Engineer: A leucine set among acidic residues marks this helical site on the mitochondrial NADPH-dependent 3-demethoxyubiquinone 3-hydroxylase of Caenorhabditis elegans.

The target is: AHTAASRQALIEKIIRVDHAGELGADRIYAGQLAVLQGSSVGSVIKKMWDEEKEHLDTMERLAAKHNVPHTVFSPVFSVAAYALGVGSALLGKEGAMACTIAVEELIGQHYNDQLKELLADDPETHKELLKILTRLRDEELHHHDTGVEHDGMKAPAYSALKWIIQTGCKGAIAIAEKI

The starting nanobody is: QGQLVESGGGLVQPGGSLRLSCADAGDIFEFLYMAWYRQAPGKERELVARISSTGRTYYADFVKGRFTISRDNAKSTLYLQMNSLKPEDTAMYYCARRDLSGDVFTYGYWGQGTRVTVSA

This is the structural model for those sequences.
């Protein structure tokens, strides 16, 4: 259980990090669609992007409700994420889907870890946040599965690509947790 | 732990229906991503359907609208309504859940299974 002060700090950290993650996901999908819009996978990417727009909107409403400023690195993360989206899509459908797998696996696990912490603290106090994060986690699990279903694991050098992307994402999360 | 208990299996004629149930004894059912898998003798387990904690569903291609996955969070129970059953549906059916502990991308908990036999 947390004190009132440490509980507020936990909530603010969660919102700041999750907003950064959803901004990144939104920008990644935007970049991927810029390259693959006319391809057979374009409609799949568009659907996932529309869902990430709703996730980002949800995090912006939570940030406003709790008076939580975005990470100071939001503009940098936005540009880097868009570049990652474009770059992965230039490797073809499999590259774009490999990026989706890597990012959604990490974001989905991160949401799940946050749910565990909120449940361990006080489920009743965190009822709204638990409901929101559970839904978002499950939608990221679905996006991950979509990437697998559309041949993301067949990307050339898939394991290396996944490791590079996830290492970068972990760094961004660590930064956003602090500032 | 092994807290998933399936029921509702049995012997049925082709074209018949069965409703499988999976009771979860745990207290966090509303947070769980659930699935039904099946395994025919000599074959690997295969996904039948999955359902998110919020009720979003996905089905394997072979289902073709014949099965419906659903959940009742108040009763901590997962269901699989199977209609228009075919001899090819004969298998052991397993309830599975993704878990909050460890790797959320794996199904860490499985029931013992319930047998479905479609006579032909």
């Amino acid at each position: 259980a947390h004190t009132a002060a440490s509980r507020q700090a936990l909530i603010e950290k969660i919102i700041r990090v999750d907003h950064a993650g959803e901004l990144g996901a939104d920008r990644i999908y935007a970049g991927q669609l810029a390259v693959l819009q006319g391809s057979s996978v374009g409609s799949v990417i568009k659907k996932m992007w529309d869902e990430e727009k709703e996730h980002l909107d949800t995090m912006e409403r939570l940030a406003a409700k709790h008076n939580v400023p975005h990470t100071v690195f939001s503009p940098v993360f936005s540009v880097a994420a868009y570049a990652l989206g474009v770059g992965s899509a230039l490797l073809g459908k499999e590259g774009a889907m490999a990026c989706t797998i890597a990012v959604e696996e990490l974001i989905g696990q991160h949401y799940n870890d946050q749910l565990k912490e909120l449940l361990a603290d006080d489920p009743e106090t965190h009822k709204e946040l638990l409901k929101i994060l559970t839904r978002l986690r499950d939608e990221e699990l679905h996006h991950h599965d979509t990437g697998v279903e559309h041949d993301g694991m067949k990307a050339p050098a898939y394991s290396a690509l996944k490791w590079i992307i996830q290492t970068g994402c972990k760094g961004a999360i660590a930064i956003a947790e602090k500032i | 732990q092994g807290q998933l208990v399936e029921s509702g299996g049995g012997l049925v004629q082709p074209g018949g229906s069965l409703r499988l149930s999976c009771a979860d004894a745990g207290d966090i059912f509303e947070f769980l991503y659930m699935a039904w898998y099946r395994q025919a003798p000599g074959k690997e387990r295969e996904l039948v359907a999955r359902i998110s904690s919020t009720g979003r569903t996905y089905y394997a291609d072979f289902v073709k609208g014949r099965f419906t996955i659903s959940r009742d969070n108040a009763k901590s129970t997962l269901y699989l309504q199977m209609n228009s059953l075919k001899p090819e549906d004969t298998a052991m059916y397993y309830c599975a859940r993704r878990d909050l502990s460890g790797d959320v991308f794996t199904y860490g908990y499985w029931g013992q299974g319930t047998r479905v036999t479609v006579s032909a």

Numbering runs sequentially along each chain, without an antibody scheme. How do the two meet?

Analyst: All structures and binding effects here are predictions, not laboratory measurements. That leucine, target Leu141, lies against the binder's Tyr33 in CDR1 and its Arg98, Val104 and Phe105 in CDR3. Binder arginines pair with the surrounding acids.

Engineer: What does Y58R do in CDR2?

Analyst: It is expected to make little difference, so the start remains the running best. Tyr58 has no stable partner, while arginine forms a salt bridge to target Glu149. Lost packing on target Asp145 and Gly108 may offset that gain.

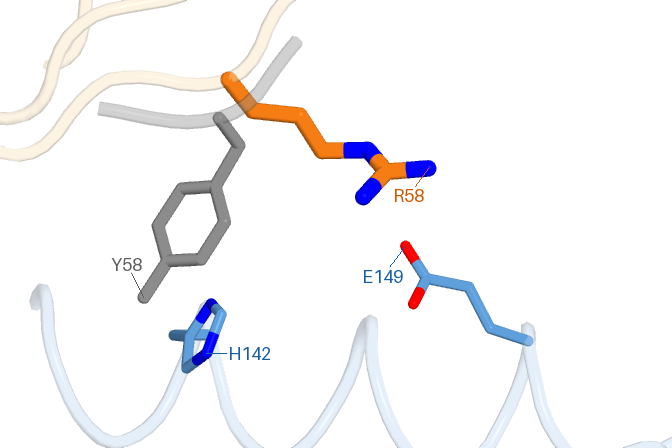
Y58R near target His142 and Glu149, with the old side chain gray, the new one orange and target residues blue. Dashes in these pictures mark polar contacts in a single prediction; a bond that most other predictions lack is treated as absent in the text.

Engineer: And T54W/G102L, in CDR2 and CDR3?

Analyst: The expected effect is neutral, and neither mutation is kept. Tryptophan retains threonine's contact with target Arg135 and reaches Glu139, but leucine loses glycine's backbone hydrogen bond to target Gln109. The two may cancel.

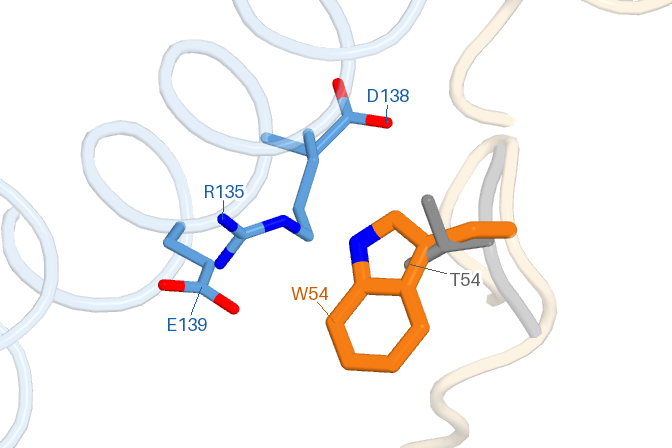
T54W beside target Arg135, Asp138 and Glu139.

Engineer: How does R56K/V104I fare?

Analyst: This candidate is expected to hurt and is dropped. In CDR2, Arg56 pairs with target Glu51 and rests on His142, though close to the positive Lys47. Lysine pairs with target Glu139 instead. Isoleucine keeps valine's packing but loses its backbone hydrogen bond to target Gln109. Either change could be responsible.

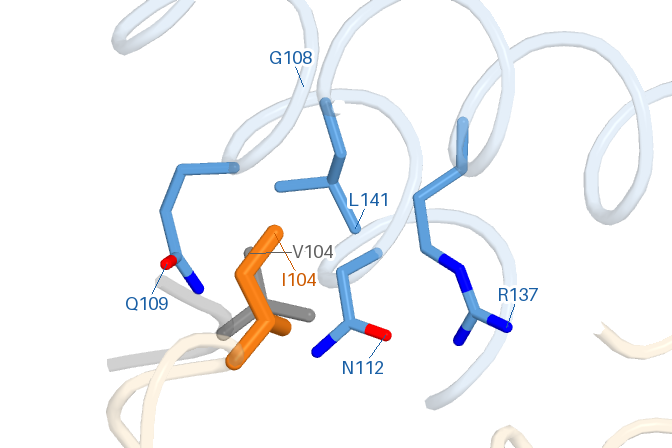
V104I among target Gln109, Asn112 and Leu141.

Engineer: What about F31W/Y33K/Y58T/L100Q, across all three loops?

Analyst: It is expected to hurt badly, so it is discarded. In the running best, Phe31 lies against target Leu119 and Thr134, Tyr33 covers target Asp138 and Leu141, and the Leu100 backbone bonds to target Asn112 and Lys116. The mutant cannot be placed reliably, leaving no new contacts to interpret.

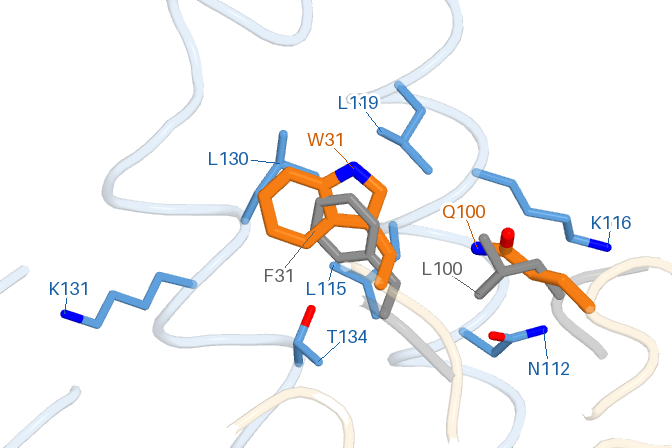
F31W and L100Q with target Asn112, Lys116, Leu119 and Thr134.

Engineer: And Y33W/R56S?

Analyst: That is also expected to hurt greatly and is set aside. It replaces the binder side chains resting on target Leu141 and His142, and no dependable bound arrangement emerges. Like the previous candidate it alters Tyr33, which suggests that tyrosine matters without isolating it.

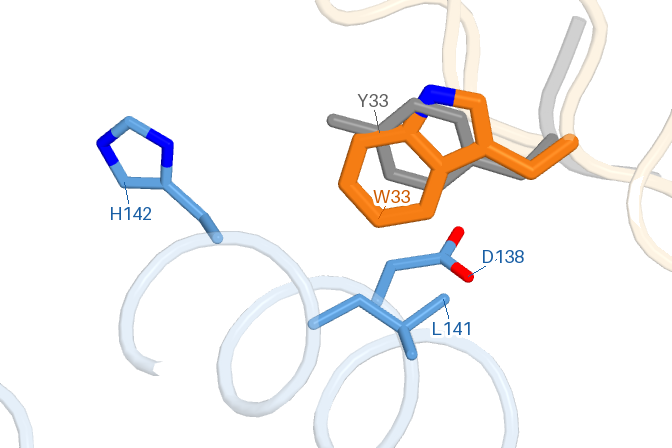
Y33W near target Asp138, Leu141 and His142.

Engineer: What happens with F105N in CDR3?

Analyst: It is expected to help, and becomes the running best. Phenylalanine spreads over target Glu105, Gly108, Gln109, Leu141 and His144. Asparagine covers less but hydrogen-bonds to target Glu105 and His144, so satisfying those polar groups plausibly outweighs the lost packing.

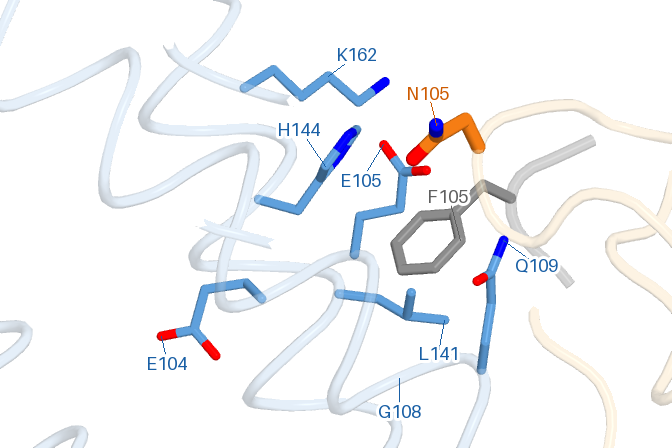
F105N with target Glu105, Leu141 and His144.

Engineer: From there, what of I28L/F31Y/D103F/N105F?

Analyst: Together they are expected to help, and all are carried forward. Binder Asp103 sits near the like-charged target Glu105, whereas phenylalanine packs against it, probably relieving repulsion. In CDR1, Tyr31 keeps phenylalanine's contacts, including a backbone bond to target Arg137, and residue 28 still only grazes target Leu119. Phe105 trades asparagine's hydrogen bonds back for broad packing, though that reversal need not contribute to the gain.

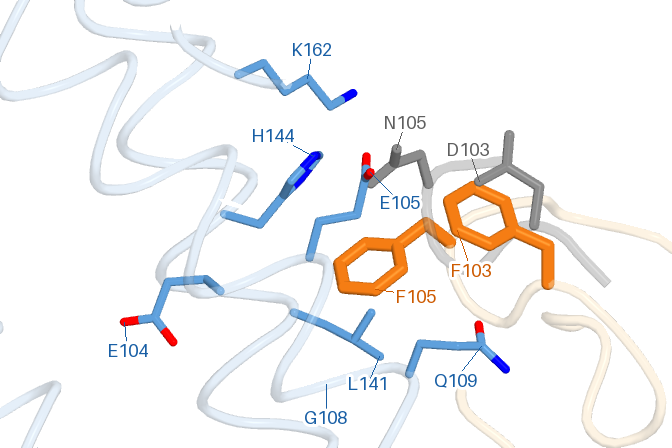
N105F and D103F near target Glu105, Gln109 and His144.

Engineer: And L32I in CDR1?

Analyst: This is expected to help slightly and is kept. Both side chains merely brush target Arg137, so local contacts don't explain it. Elsewhere, binder Arg50 gains a hydrogen bond to target His142.

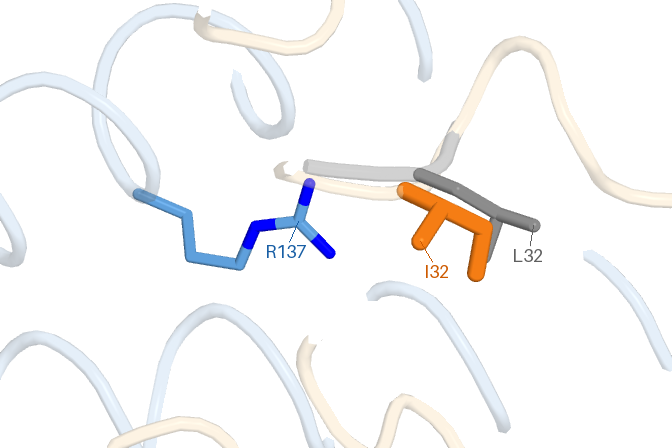
L32I beside target Arg137.

Engineer: How about Y33H/T54R/R98H/V104L?

Analyst: The combination is expected to hurt, so the running best stands. The histidines lose the packing of Tyr33 and Arg98 on target Leu141, along with Arg98's salt bridge to target Asp145. Histidine is shorter and mostly uncharged, which may explain this. Leu104 lacks valine's backbone bond to target Gln109, while Arg54 adds contacts with target Thr134 and Asp138. The binder also shifts, further blurring the cause.

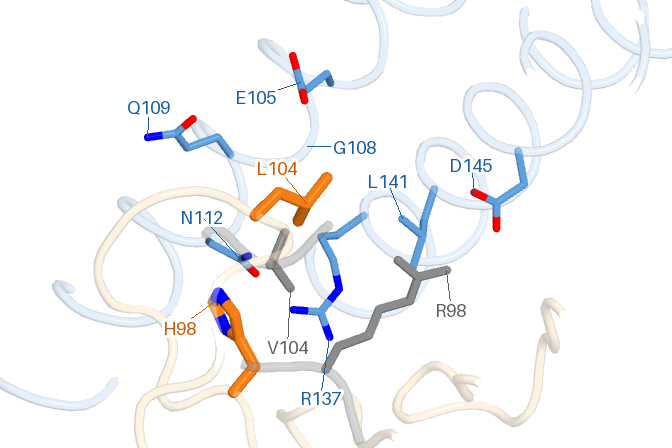
V104L and R98H with target Gln109, Leu141 and Asp145.

Engineer: What does R50N do in CDR2?

Analyst: It is expected neither to help nor to hurt, and Arg50 stays. Asparagine gives up salt bridges to target Asp145 and Glu149 and the hydrogen bond to His142, which binder Tyr58 takes over. Those bridges may be worth little, as often happens when water competes for charged groups.

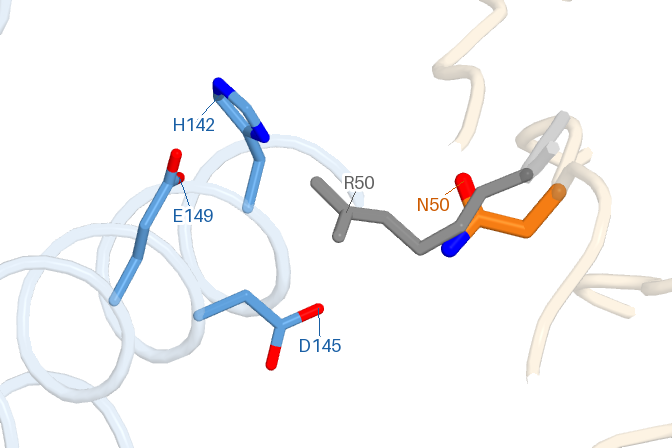
R50N near target His142, Asp145 and Glu149.

Engineer: And V104I by itself?

Analyst: Alone it is expected to hurt slightly, so valine stays. Isoleucine keeps valine's contacts and adds target Arg137, but binder Arg98 loses its packing on target Leu141, and binder Phe103 on target Gln109. The extra carbon may crowd its neighbours.

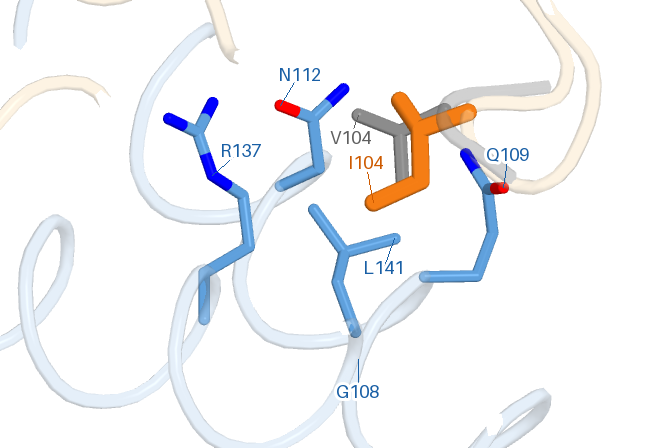
V104I with target Gln109, Arg137 and Leu141.

Engineer: What about V104S?

Analyst: Serine is expected to hurt severely and is rejected. It holds none of valine's contacts with target Gln109, Asn112 and Leu141, and binder Gly102 and Phe105 also let go of Gln109. Valine's compact nonpolar branch appears to seat this stretch of CDR3.

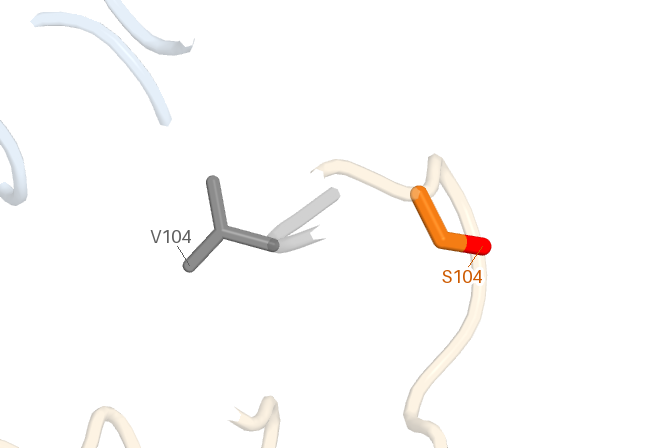
V104S, with the old binder laid onto the new pose and no target residue near enough to draw.

Engineer: And E30D/V104L?

Analyst: That pair is expected to hurt and is not adopted. Neither acid at binder position 30 engages the target steadily. Leucine, like isoleucine, reaches target Arg137 while the same Arg98 and Phe103 contacts disappear. Crowding again seems likely, though E30D cannot be excluded.

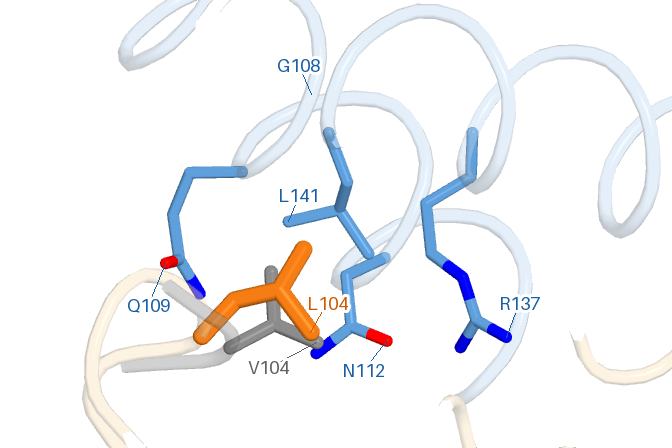
V104L among target Gln109, Arg137 and Leu141.

Engineer: What comes of I32S/S101D?

Analyst: It is expected to help a little, making it the running best. Ser32 gives up a faint touch on target Arg137. In CDR3, Asp101 keeps serine's backbone bond to target Lys116. A negative charge near that lysine could be favorable, but no salt bridge appears, and neither mutation is isolated.

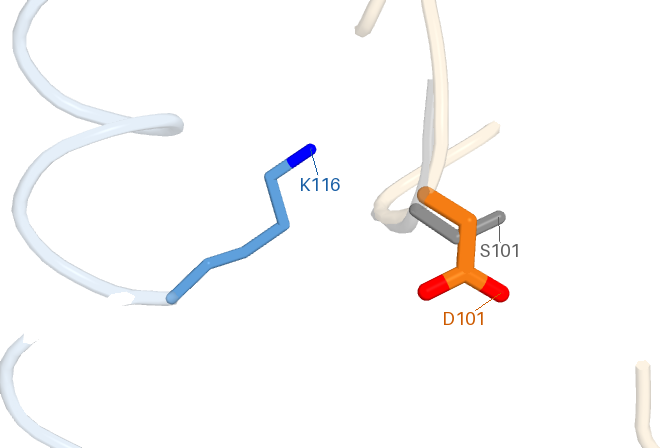
S101D beside target Lys116.

Engineer: How does S53T/F103N compare?

Analyst: It is expected to hurt and is left behind. In CDR2, threonine preserves serine's hydrogen bonds to target Asp138 and touches Thr134, which binder Tyr31 releases. Asn103 loses phenylalanine's packing on target Glu105 and only skims Gln109.

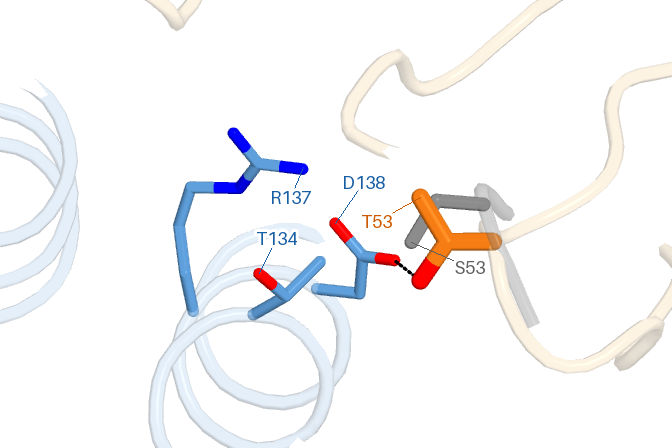
S53T near target Thr134, Arg137 and Asp138.

Engineer: And S53T alone?

Analyst: No real change is expected, so serine stays. The bonds to target Asp138 persist, and extra packing there and on Thr134 brings no evident benefit. That points to F103N as the previous candidate's likely liability.

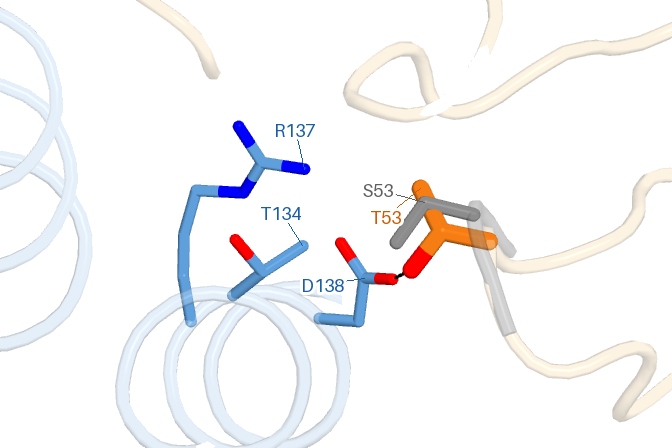
S53T with target Thr134, Arg137 and Asp138.

Engineer: Which design is best overall?

Analyst: The one that adds I32S/S101D. It differs from the start by I28L/F31Y/L32S/S101D/D103F, which together are expected to help greatly, and its interface is modelled with confidence.

Its sequence is: QGQLVESGGGLVQPGGSLRLSCADAGDLFEYSYMAWYRQAPGKERELVARISSTGRTYYADFVKGRFTISRDNAKSTLYLQMNSLKPEDTAMYYCARRDLDGFVFTYGYWGQGTRVTVSA

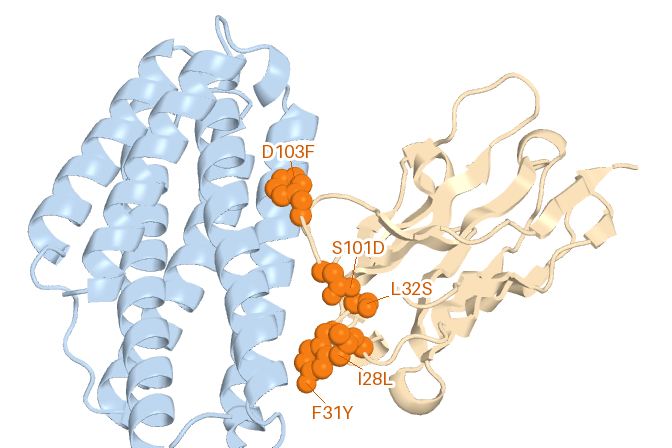
The final complex, with the target pale blue, the binder pale orange and side chains that differ from the start as orange spheres.

Engineer: So what does this target want from a binder?

Analyst: The predictions favor covering target Leu141 with binder Tyr33 and Arg98, the latter also pairing with target Asp145, though both are only varied alongside other mutations. The best design also has an aromatic at binder position 31 against target Leu119, and a small hydroxyl side chain at 53 bonding to target Asp138.

In CDR3, they favor valine at 104 against target Gln109 and Asn112, and phenylalanine at 103 rather than aspartate or asparagine beside target Glu105. Binder position 105 can pack with phenylalanine or hydrogen-bond with asparagine, which is preferred in the direct comparison. They argue strongly against serine at 104 and more mildly against larger side chains there, while adding or removing salt bridges around target Glu149 changes predicted binding little.